# Fitting a helical minibinder to an EssD-like domain

An exposed β-sheet is an awkward surface to bind. Its side chains stand in rows, greasy ones beside polar and charged ones, and a partner has to cover the former without stripping water from the latter and leaving them unpaired. That was the problem posed by this target, a type VII secretion system protein EssD-like domain-containing protein from Sphingomonadales.

Target sequence: MRHVTRNGYDYEIDAGGRTRKVSGDLDTTQTPLRSRTAQVQAGGSDRRSSDDGGHYIAARFNGPTDAFNHFAQDANFNRGRYRALEDEWARDKKTGNSVFVKIMPVYKGTSQRPSSLNIWFTVNGHLKSAKLPNESGKIQHEK

Starting binder: SEADYEADTLVAEALQEAYRKAGDPGAPESLEVVSIILRFVSDELSAVEAYARLKPVLARLDQ

Folding the sequences together gives this model.
């Protein structure tokens, strides 16, 4: 297991190069940066043709451009439920709240594509969690 | 470790079980569970360590 810190976020990366944990305080004070290469390469051979190169920590939260901050993400998950959670965090940050996140991707077998994300977060120390499948979801059922 | 990543799901289930068994989030056992999980979230405890601490709390709720 490798431990890496980038942009204030702590990553645990297994021997297969899969991110197993990322955690940190969300930071909205930096200019976002992106890597097209990391986005294109996310998921390796297990990437689906319709996947986006998603970020565990979005660029608007100063998510690093390193490959380990990216995953092969269902495009509807990216634009739907994950975006909604990121928008919630952004509103909390804009209000002046502290937001700490811990994301633990779940994998099946040796796949490089997570099947779901276990997300723990605190808003001013108050515990919240979300378990989000990395699949297309019905948007109207998530409220 | 692989055990830690497997234990994360057990920690999530323990939180929900404590709420169901205690009947309210303000009950002492529910607060104890949340306290342990917050230490896991802050990386003070691993998921394996957190689950080990959660088990006896849940066992008391089964009485």
């Amino acid at each position: 297991m490798r431990h890496v810190t980038r942009n204030g976020y702590d990553y645990e990366i297994d021997a297969g190069g899969r991110t197993r944990k990322v955690s940190g305080d969300l930071d909205t004070t930096q200019t976002p940066l992106r890597s097209r290469t990391a986005q294109v390469q996310a998921g390796g051979s297990d990437r689906r043709s319709s996947d986006d190169g998603g970020h565990y920590i979005a660029a608007r939260f100063n998510g690093p451009t390193d490959a380990f901050n990216h995953f092969a993400q269902d495009a509807n998950f990216n634009r739907g439920r994950y975006r909604a959670l990121e928008d919630e965090w952004a509103r909390d940050k804009k209000t002046g709240n502290s937001v700490f996140v811990k994301i633990m991707p779940v994998y099946k077998g040796t796949s490089q594509r997570p099947s779901s994300l276990n997300i723990w977060f605190t808003v001013n120390g108050h515990l919240k969690s979300a378990k989000l499948p990395n699949e297309s979801g019905k948007i109207q059922h998530e409220k | 470790s692989e055990a830690d990543y497997e234990a994360d799901t057990l920690v999530a289930e323990a939180l929900q079980e404590a709420y169901r068994k205690a009947g309210d989030p303000g009950a002492p056992e529910s607060l104890e569970v949340v306290s342990i999980i917050l230490r896991f979230v802050s990386d003070e405890l691993s998921a394996v360590e957190a689950y080990a601490r959660l088990k006896p709390v849940l066992a008391r709720l089964d009485q």

The 63-residue binder laid two helices against the target's strands. Each variant carried substitutions in the binder and was compared with its parent, the best design up to that point. All structures and outcomes were computed, not measured.

## Asp8→Asn and Ala12→Leu

Given Asp8→Asn and Ala12→Leu in helix 1, the variant was expected to bind better than the start, and it became the parent. Ala12 had touched only target Trp120, whereas leucine also reached Asn118 and Lys131. Asn8 kept aspartate's contact with target Met104 and hydrogen bond to Trp120, but let go of Asn118. Leucine's wider coverage may have helped, although the two substitutions were not separated.

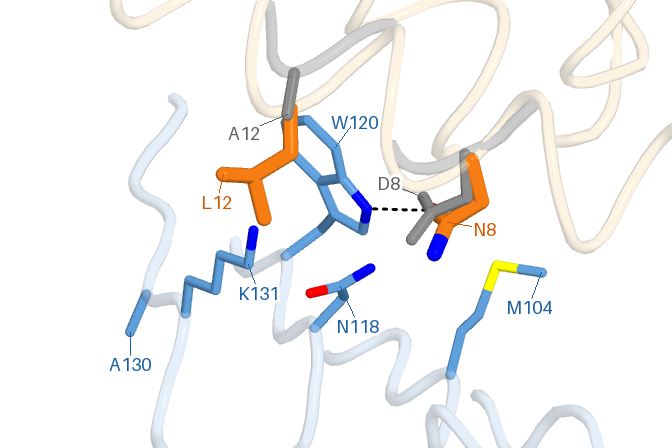
Asp8→Asn and Ala12→Leu, with old side chains gray, new ones orange, and target residues including Met104, Asn118, Trp120 and Lys131 blue. The close-ups each come from a single predicted structure, whose polar contacts are dashed; a bond that most other predictions lack is treated as absent in the text.

## Ile37→Met and Val41→Gln

With Ile37→Met and Val41→Gln in helix 2, the parent remained by far the better predicted binder. Ile37 had rested on target Trp120 and Leu127, and Val41 on Phe100 and Trp120. The variant could not be placed reliably, perhaps because an amide suited that hydrophobic patch poorly.

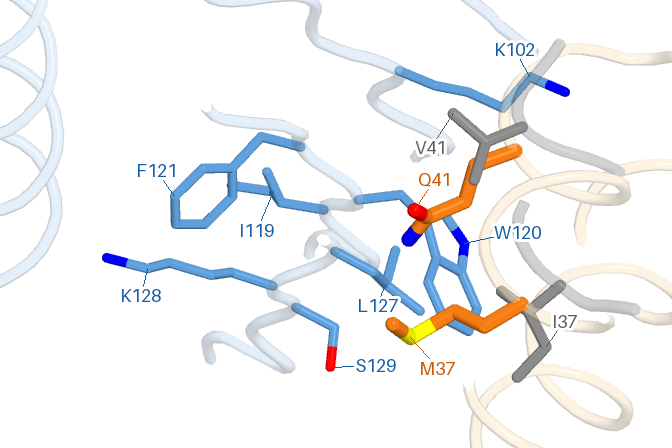
Ile37→Met and Val41→Gln, overlaid on the parent's pose near target Trp120 and Leu127.

## Asn8→Gln and Leu12→Lys

The sequence containing Asn8→Gln and Leu12→Lys was predicted to bind far more loosely. No dependable pose emerged. Lysine would bring a positive charge to where leucine had met target Trp120 and Lys131, and glutamine may have been too long beside Met104.

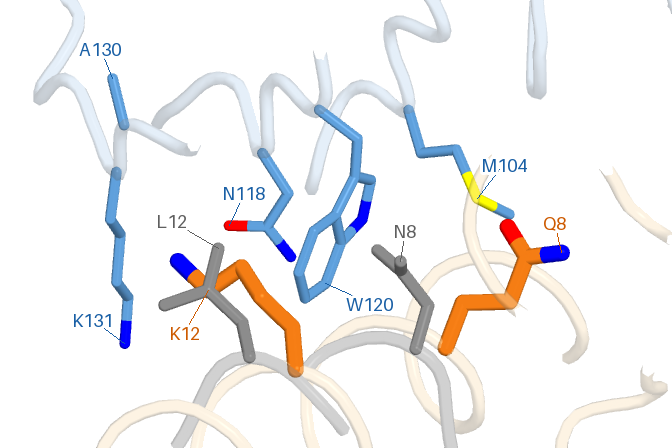
Asn8→Gln and Leu12→Lys, overlaid on the parent's pose near target Met104, Trp120 and Lys131.

## Ile37→Val

The binder carrying Ile37→Val outperformed the parent in predicted binding and replaced it. Valine kept target Leu127 but gave up Trp120, while binder Asn8 gained contact with Trp120 and binder Leu15 with Leu127. Trimming helix 2 may have let helix 1 settle closer to the sheet.

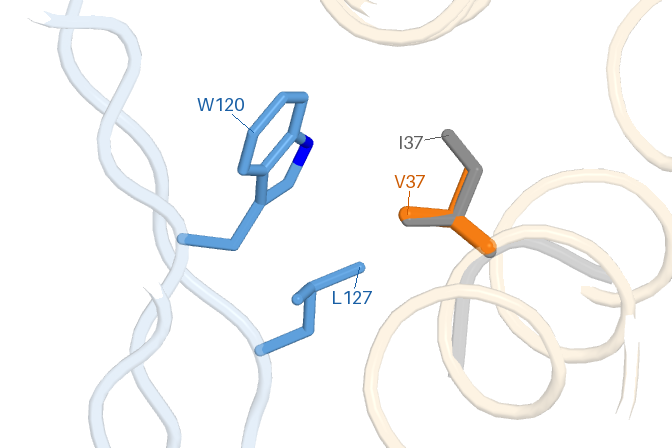
Ile37→Val beside target Trp120 and Leu127.

## Leu12→Val

Given Leu12→Val, binding was expected to fall far short of the parent's. Valine still met target Asn118 and Trp120 but traded Lys131 for Met104. Binder Asn8 lost its contact with Trp120 and a hydrogen bond it had by then formed to Asn118, and binder Leu15 left target Leu127. The shorter, β-branched side chain apparently changed how the helix sat.

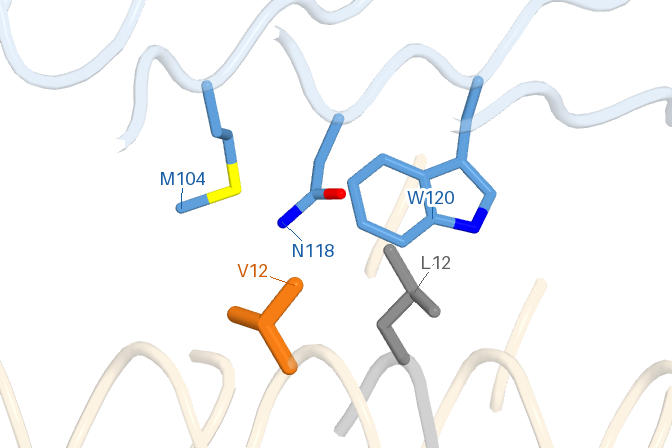
Leu12→Val near target Met104, Asn118 and Trp120, with the parent overlaid on the new pose.

## Leu15→Glu

With Leu15→Glu in helix 1, the parent was far outperformed in the prediction, and the variant took its place. Leucine had leaned on target Leu127. Glutamate instead hydrogen-bonded to target Trp120 and Ser129, and binder Gln16 gained a bond to Ser129. An indole NH and a serine hydroxyl are both donors, which probably made this a good site for a carboxylate.

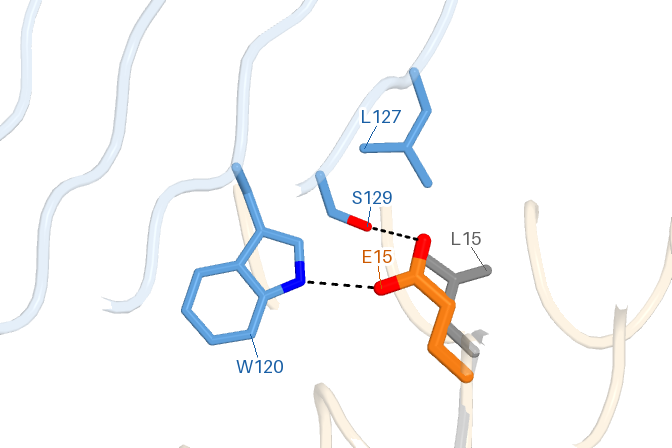
Leu15→Glu beside target Trp120, Leu127 and Ser129.

## Glu2→Gln

The sequence containing Glu2→Gln bound about as tightly as the parent in the model and was not kept. A salt bridge from the start of helix 1 to target Arg20 dwindled to a glancing contact, suggesting that this ion pair contributed little.

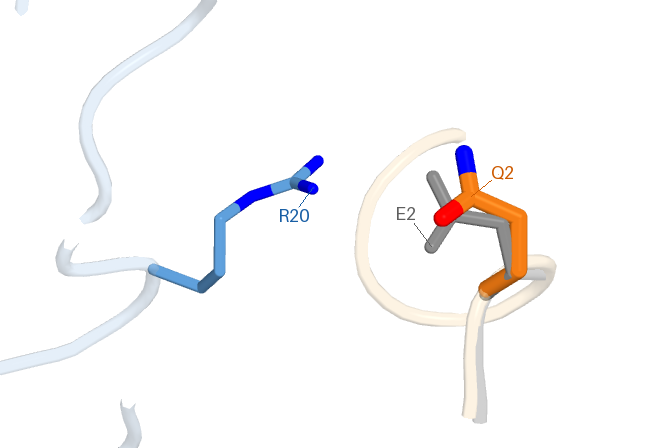
Glu2→Gln beside target Arg20.

## Asn8→Ser

The binder carrying Asn8→Ser roughly matched the parent in predicted binding, so Asn8 stayed. Serine lost contact with target Trp120 but still touched Met104 and hydrogen-bonded to Asn118. A small polar side chain seemed sufficient.

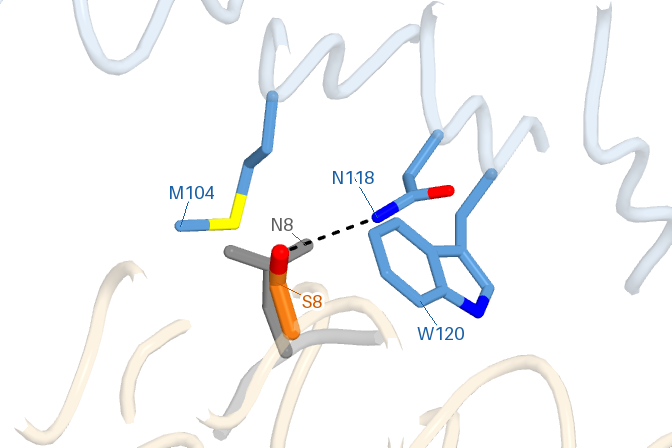
Asn8→Ser among target Met104, Asn118 and Trp120.

## Gln16→His

Given Gln16→His in helix 1, the variant was expected to bind about as well as the parent, which was retained. Histidine preserved the hydrogen bond to target Ser129 and added one to its backbone, without evident benefit.

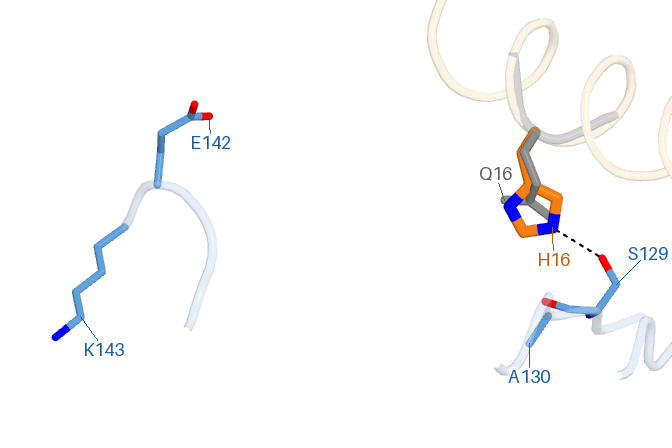
Gln16→His near target Ser129 and Ala130.

## Leu12→Met and Glu15→Phe

When Leu12→Met and Glu15→Phe went in together, the parent remained the better predicted binder. Methionine kept leucine's contacts and added target Ser129. Phenylalanine lay against target Trp120 and Leu127 but could not make glutamate's hydrogen bonds. Their loss may have outweighed the extra packing, here and at binder Asn8 and Val37, though methionine could share the blame.

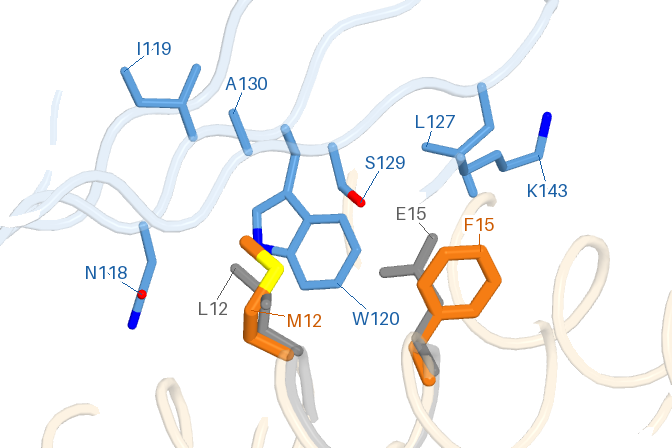
Leu12→Met and Glu15→Phe near target Asn118, Trp120, Leu127 and Ser129.

## Gln16→Arg

The sequence containing Gln16→Arg had essentially unchanged predicted affinity and was set aside. Arginine found no lasting partner in place of target Ser129, and binder Glu13 lost its salt bridge to target Lys131. Both interactions therefore looked dispensable.

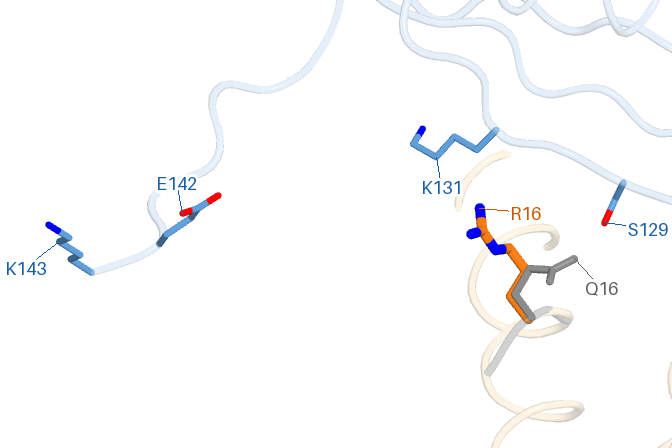
Gln16→Arg near target Ser129 and Lys131.

## Glu15→Asn

The binder carrying Glu15→Asn fell far below the parent in computed binding. Asparagine held the hydrogen bond to target Ser129 but not the one to Trp120. Being shorter and neutral, it presumably could not bridge both donors.

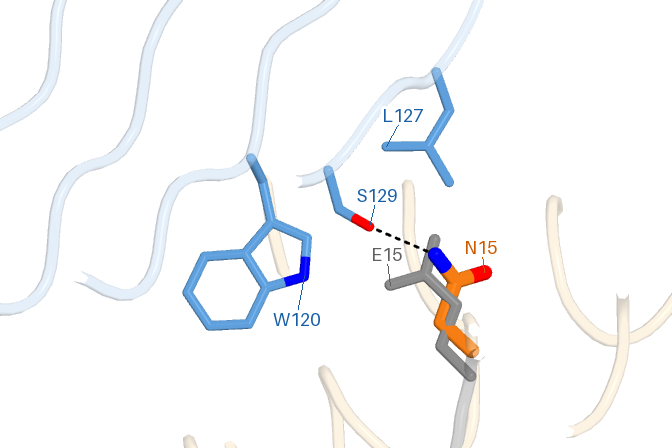
Glu15→Asn beside target Trp120, Leu127 and Ser129.

## Asn8→Leu and Asp43→Gln

Given Asn8→Leu and Asp43→Gln, the variant was expected to bind far worse than the parent. Its placement was uncertain. Leucine could not reproduce Asn8's hydrogen bond to target Asn118, nor glutamine the salt bridges from loop residue Asp43 to target Lys21 and Lys102, so either substitution could have been responsible.

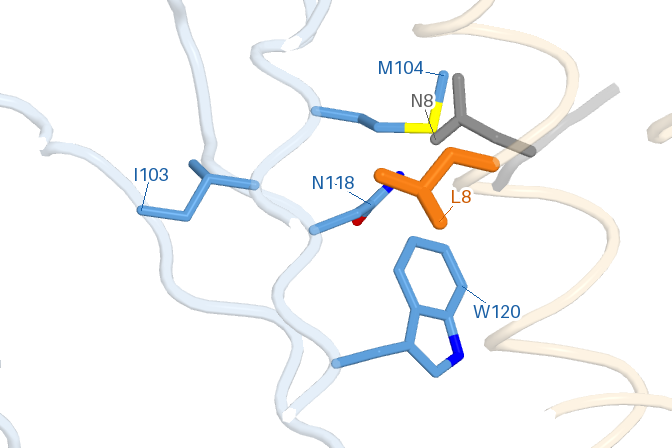
Asn8→Leu, overlaid on the parent's pose near target Met104, Asn118 and Trp120.

## Phe40→Glu

With Phe40→Glu in helix 2, the parent was still the better binder in the model. The ring had covered target Lys102, Met104 and Trp120, while its backbone hydrogen-bonded to Lys102. Glutamate offered only a salt bridge to Lys102, and binder Asp43 lost its own bridge to that lysine. In effect, hydrophobic cover seems to have been spent on relocating an ion pair.

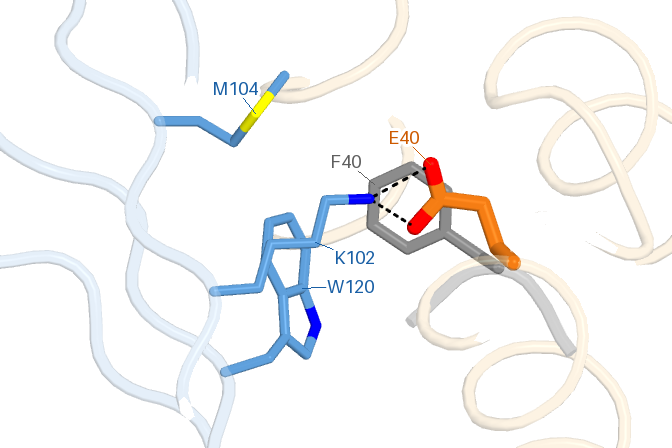
Phe40→Glu beside target Lys102, Met104 and Trp120.

## Ser1→Met

The sequence containing Ser1→Met was predicted to bind much like the parent, and serine stayed. Neither side chain at the binder's N-terminus engaged the target consistently.

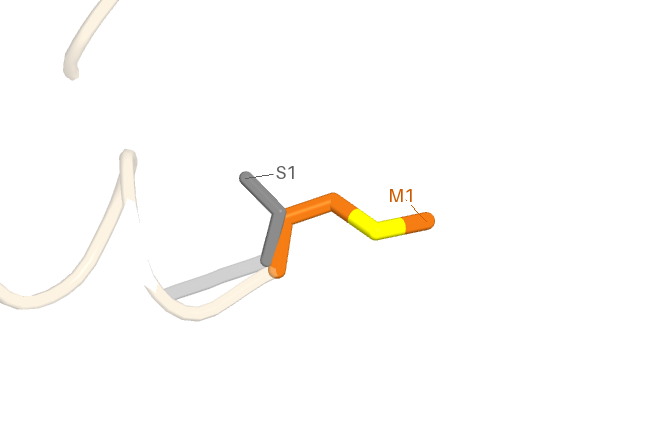
Ser1→Met, with no target residue near enough to draw.

## Tyr5→Leu

The binder carrying Tyr5→Leu in helix 1 came out level with the parent in predicted binding and was not adopted. Leucine still met target Met1 and Arg20 but lost Met104 and the hydrogen bond to target Glu12. Binder Glu2 also lost its bridge to Arg20, and binder Phe40 its contact with Met104. The contacts did not explain why this cost so little.

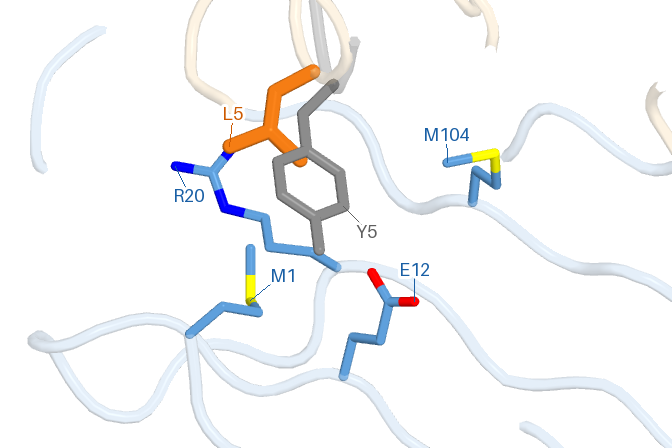
Tyr5→Leu among target Met1, Glu12, Arg20 and Met104.

## Glu13→Ile and Tyr19→Arg

Given Glu13→Ile and Tyr19→Arg in helix 1, binding was expected to be about equal, and the parent stood. Isoleucine gave up the salt bridge to target Lys131, while arginine hydrogen-bonded to the backbone of target Leu127, a residue tyrosine had only grazed. The effects may have been small or may have cancelled.

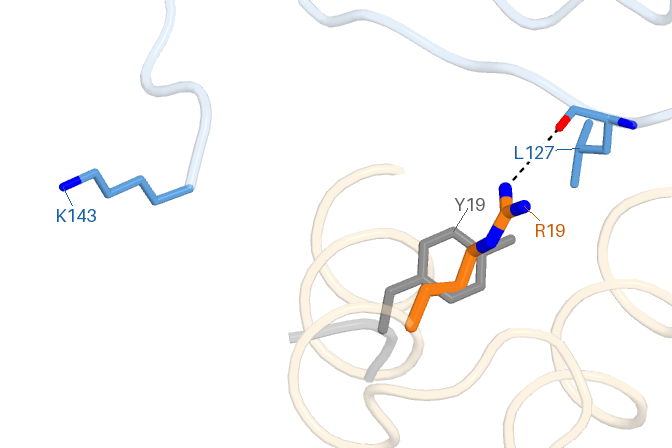
Tyr19→Arg near target Leu127 and Lys143.

## Leu38→Tyr and Val41→Lys

With Leu38→Tyr and Val41→Lys in helix 2, the parent was much the stronger predicted binder. Leu38 had sat on target Leu127, and Val41 on Phe100 and Trp120. The variant yielded no trustworthy pose, but crowding by tyrosine or burial of lysine's charge were plausible causes.

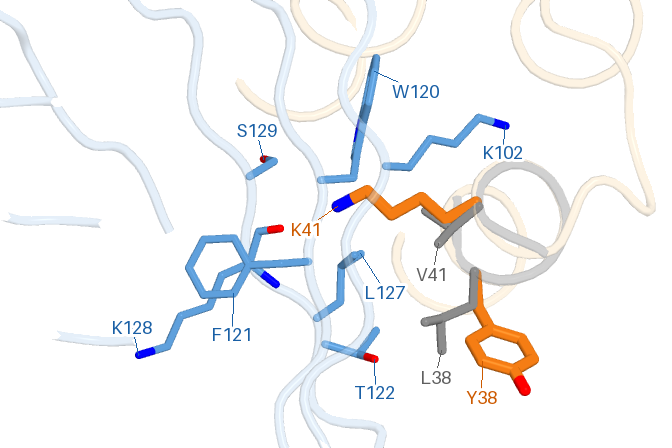
Leu38→Tyr and Val41→Lys, overlaid on the parent's pose near target Lys102, Trp120 and Leu127.

## Gln16→Arg and Asp43→Tyr

The sequence containing Gln16→Arg and Asp43→Tyr bound far more loosely than the parent in the model. The binder adopted a different pose, with Tyr43 against target Arg81, Leu132 and Pro133, and the salt bridges to Lys21 and Lys102 gone. Arg16 again lacked a stable partner. Since Gln16→Arg alone had been neutral, replacing Asp43 was the likely cause.

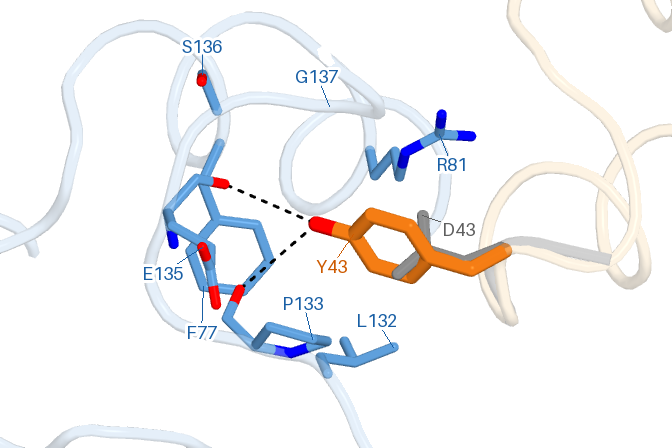
Asp43→Tyr near target Arg81, Leu132 and Pro133, with the parent overlaid on the new pose.

## Asp8→Asn, Ala12→Leu, Leu15→Glu and Ile37→Val together

The best design combined these four substitutions. It had a confidently modelled interface and was predicted to bind far better than the start.

Final sequence: SEADYEANTLVLEAEQEAYRKAGDPGAPESLEVVSIVLRFVSDELSAVEAYARLKPVLARLDQ

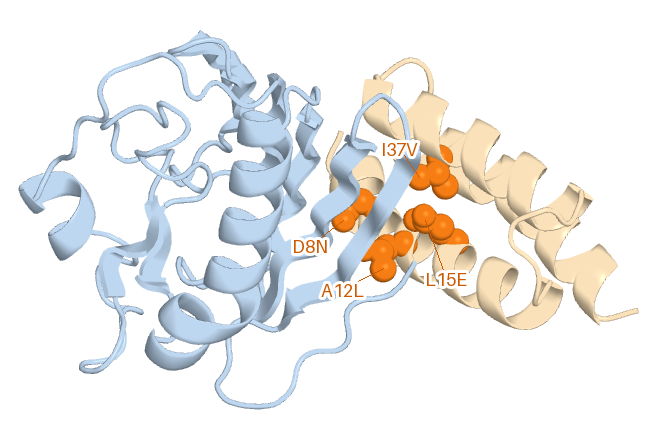
The final complex, with the target pale blue, the binder pale orange and the side chains that differ from the start as orange spheres.

## What this target wants

The predictions favored a binder organized around target Trp120, covering its ring and hydrogen-bonding to it. On helix 1, that meant leucine rather than valine at position 12, a small polar residue such as asparagine or serine at 8, and glutamate at 15 to span target Trp120 and Ser129.

On helix 2, they favored nonpolar side chains: Phe40 and Val41 around target Trp120, and Val34, Leu38 and a compact valine at 37 against target Leu127. Position 34 was never varied, and 38 and 41 changed only in pairs. In the loop beyond, Asp43 was preferred opposite target Lys21 and Lys102.

Binder positions 1, 2, 5, 13, 16 and 19 tolerated what was tried. The predictions argued against putting polar or charged side chains into the hydrophobic patch, replacing Glu15 with a shorter or nonpolar residue, and removing the negative charge at 43.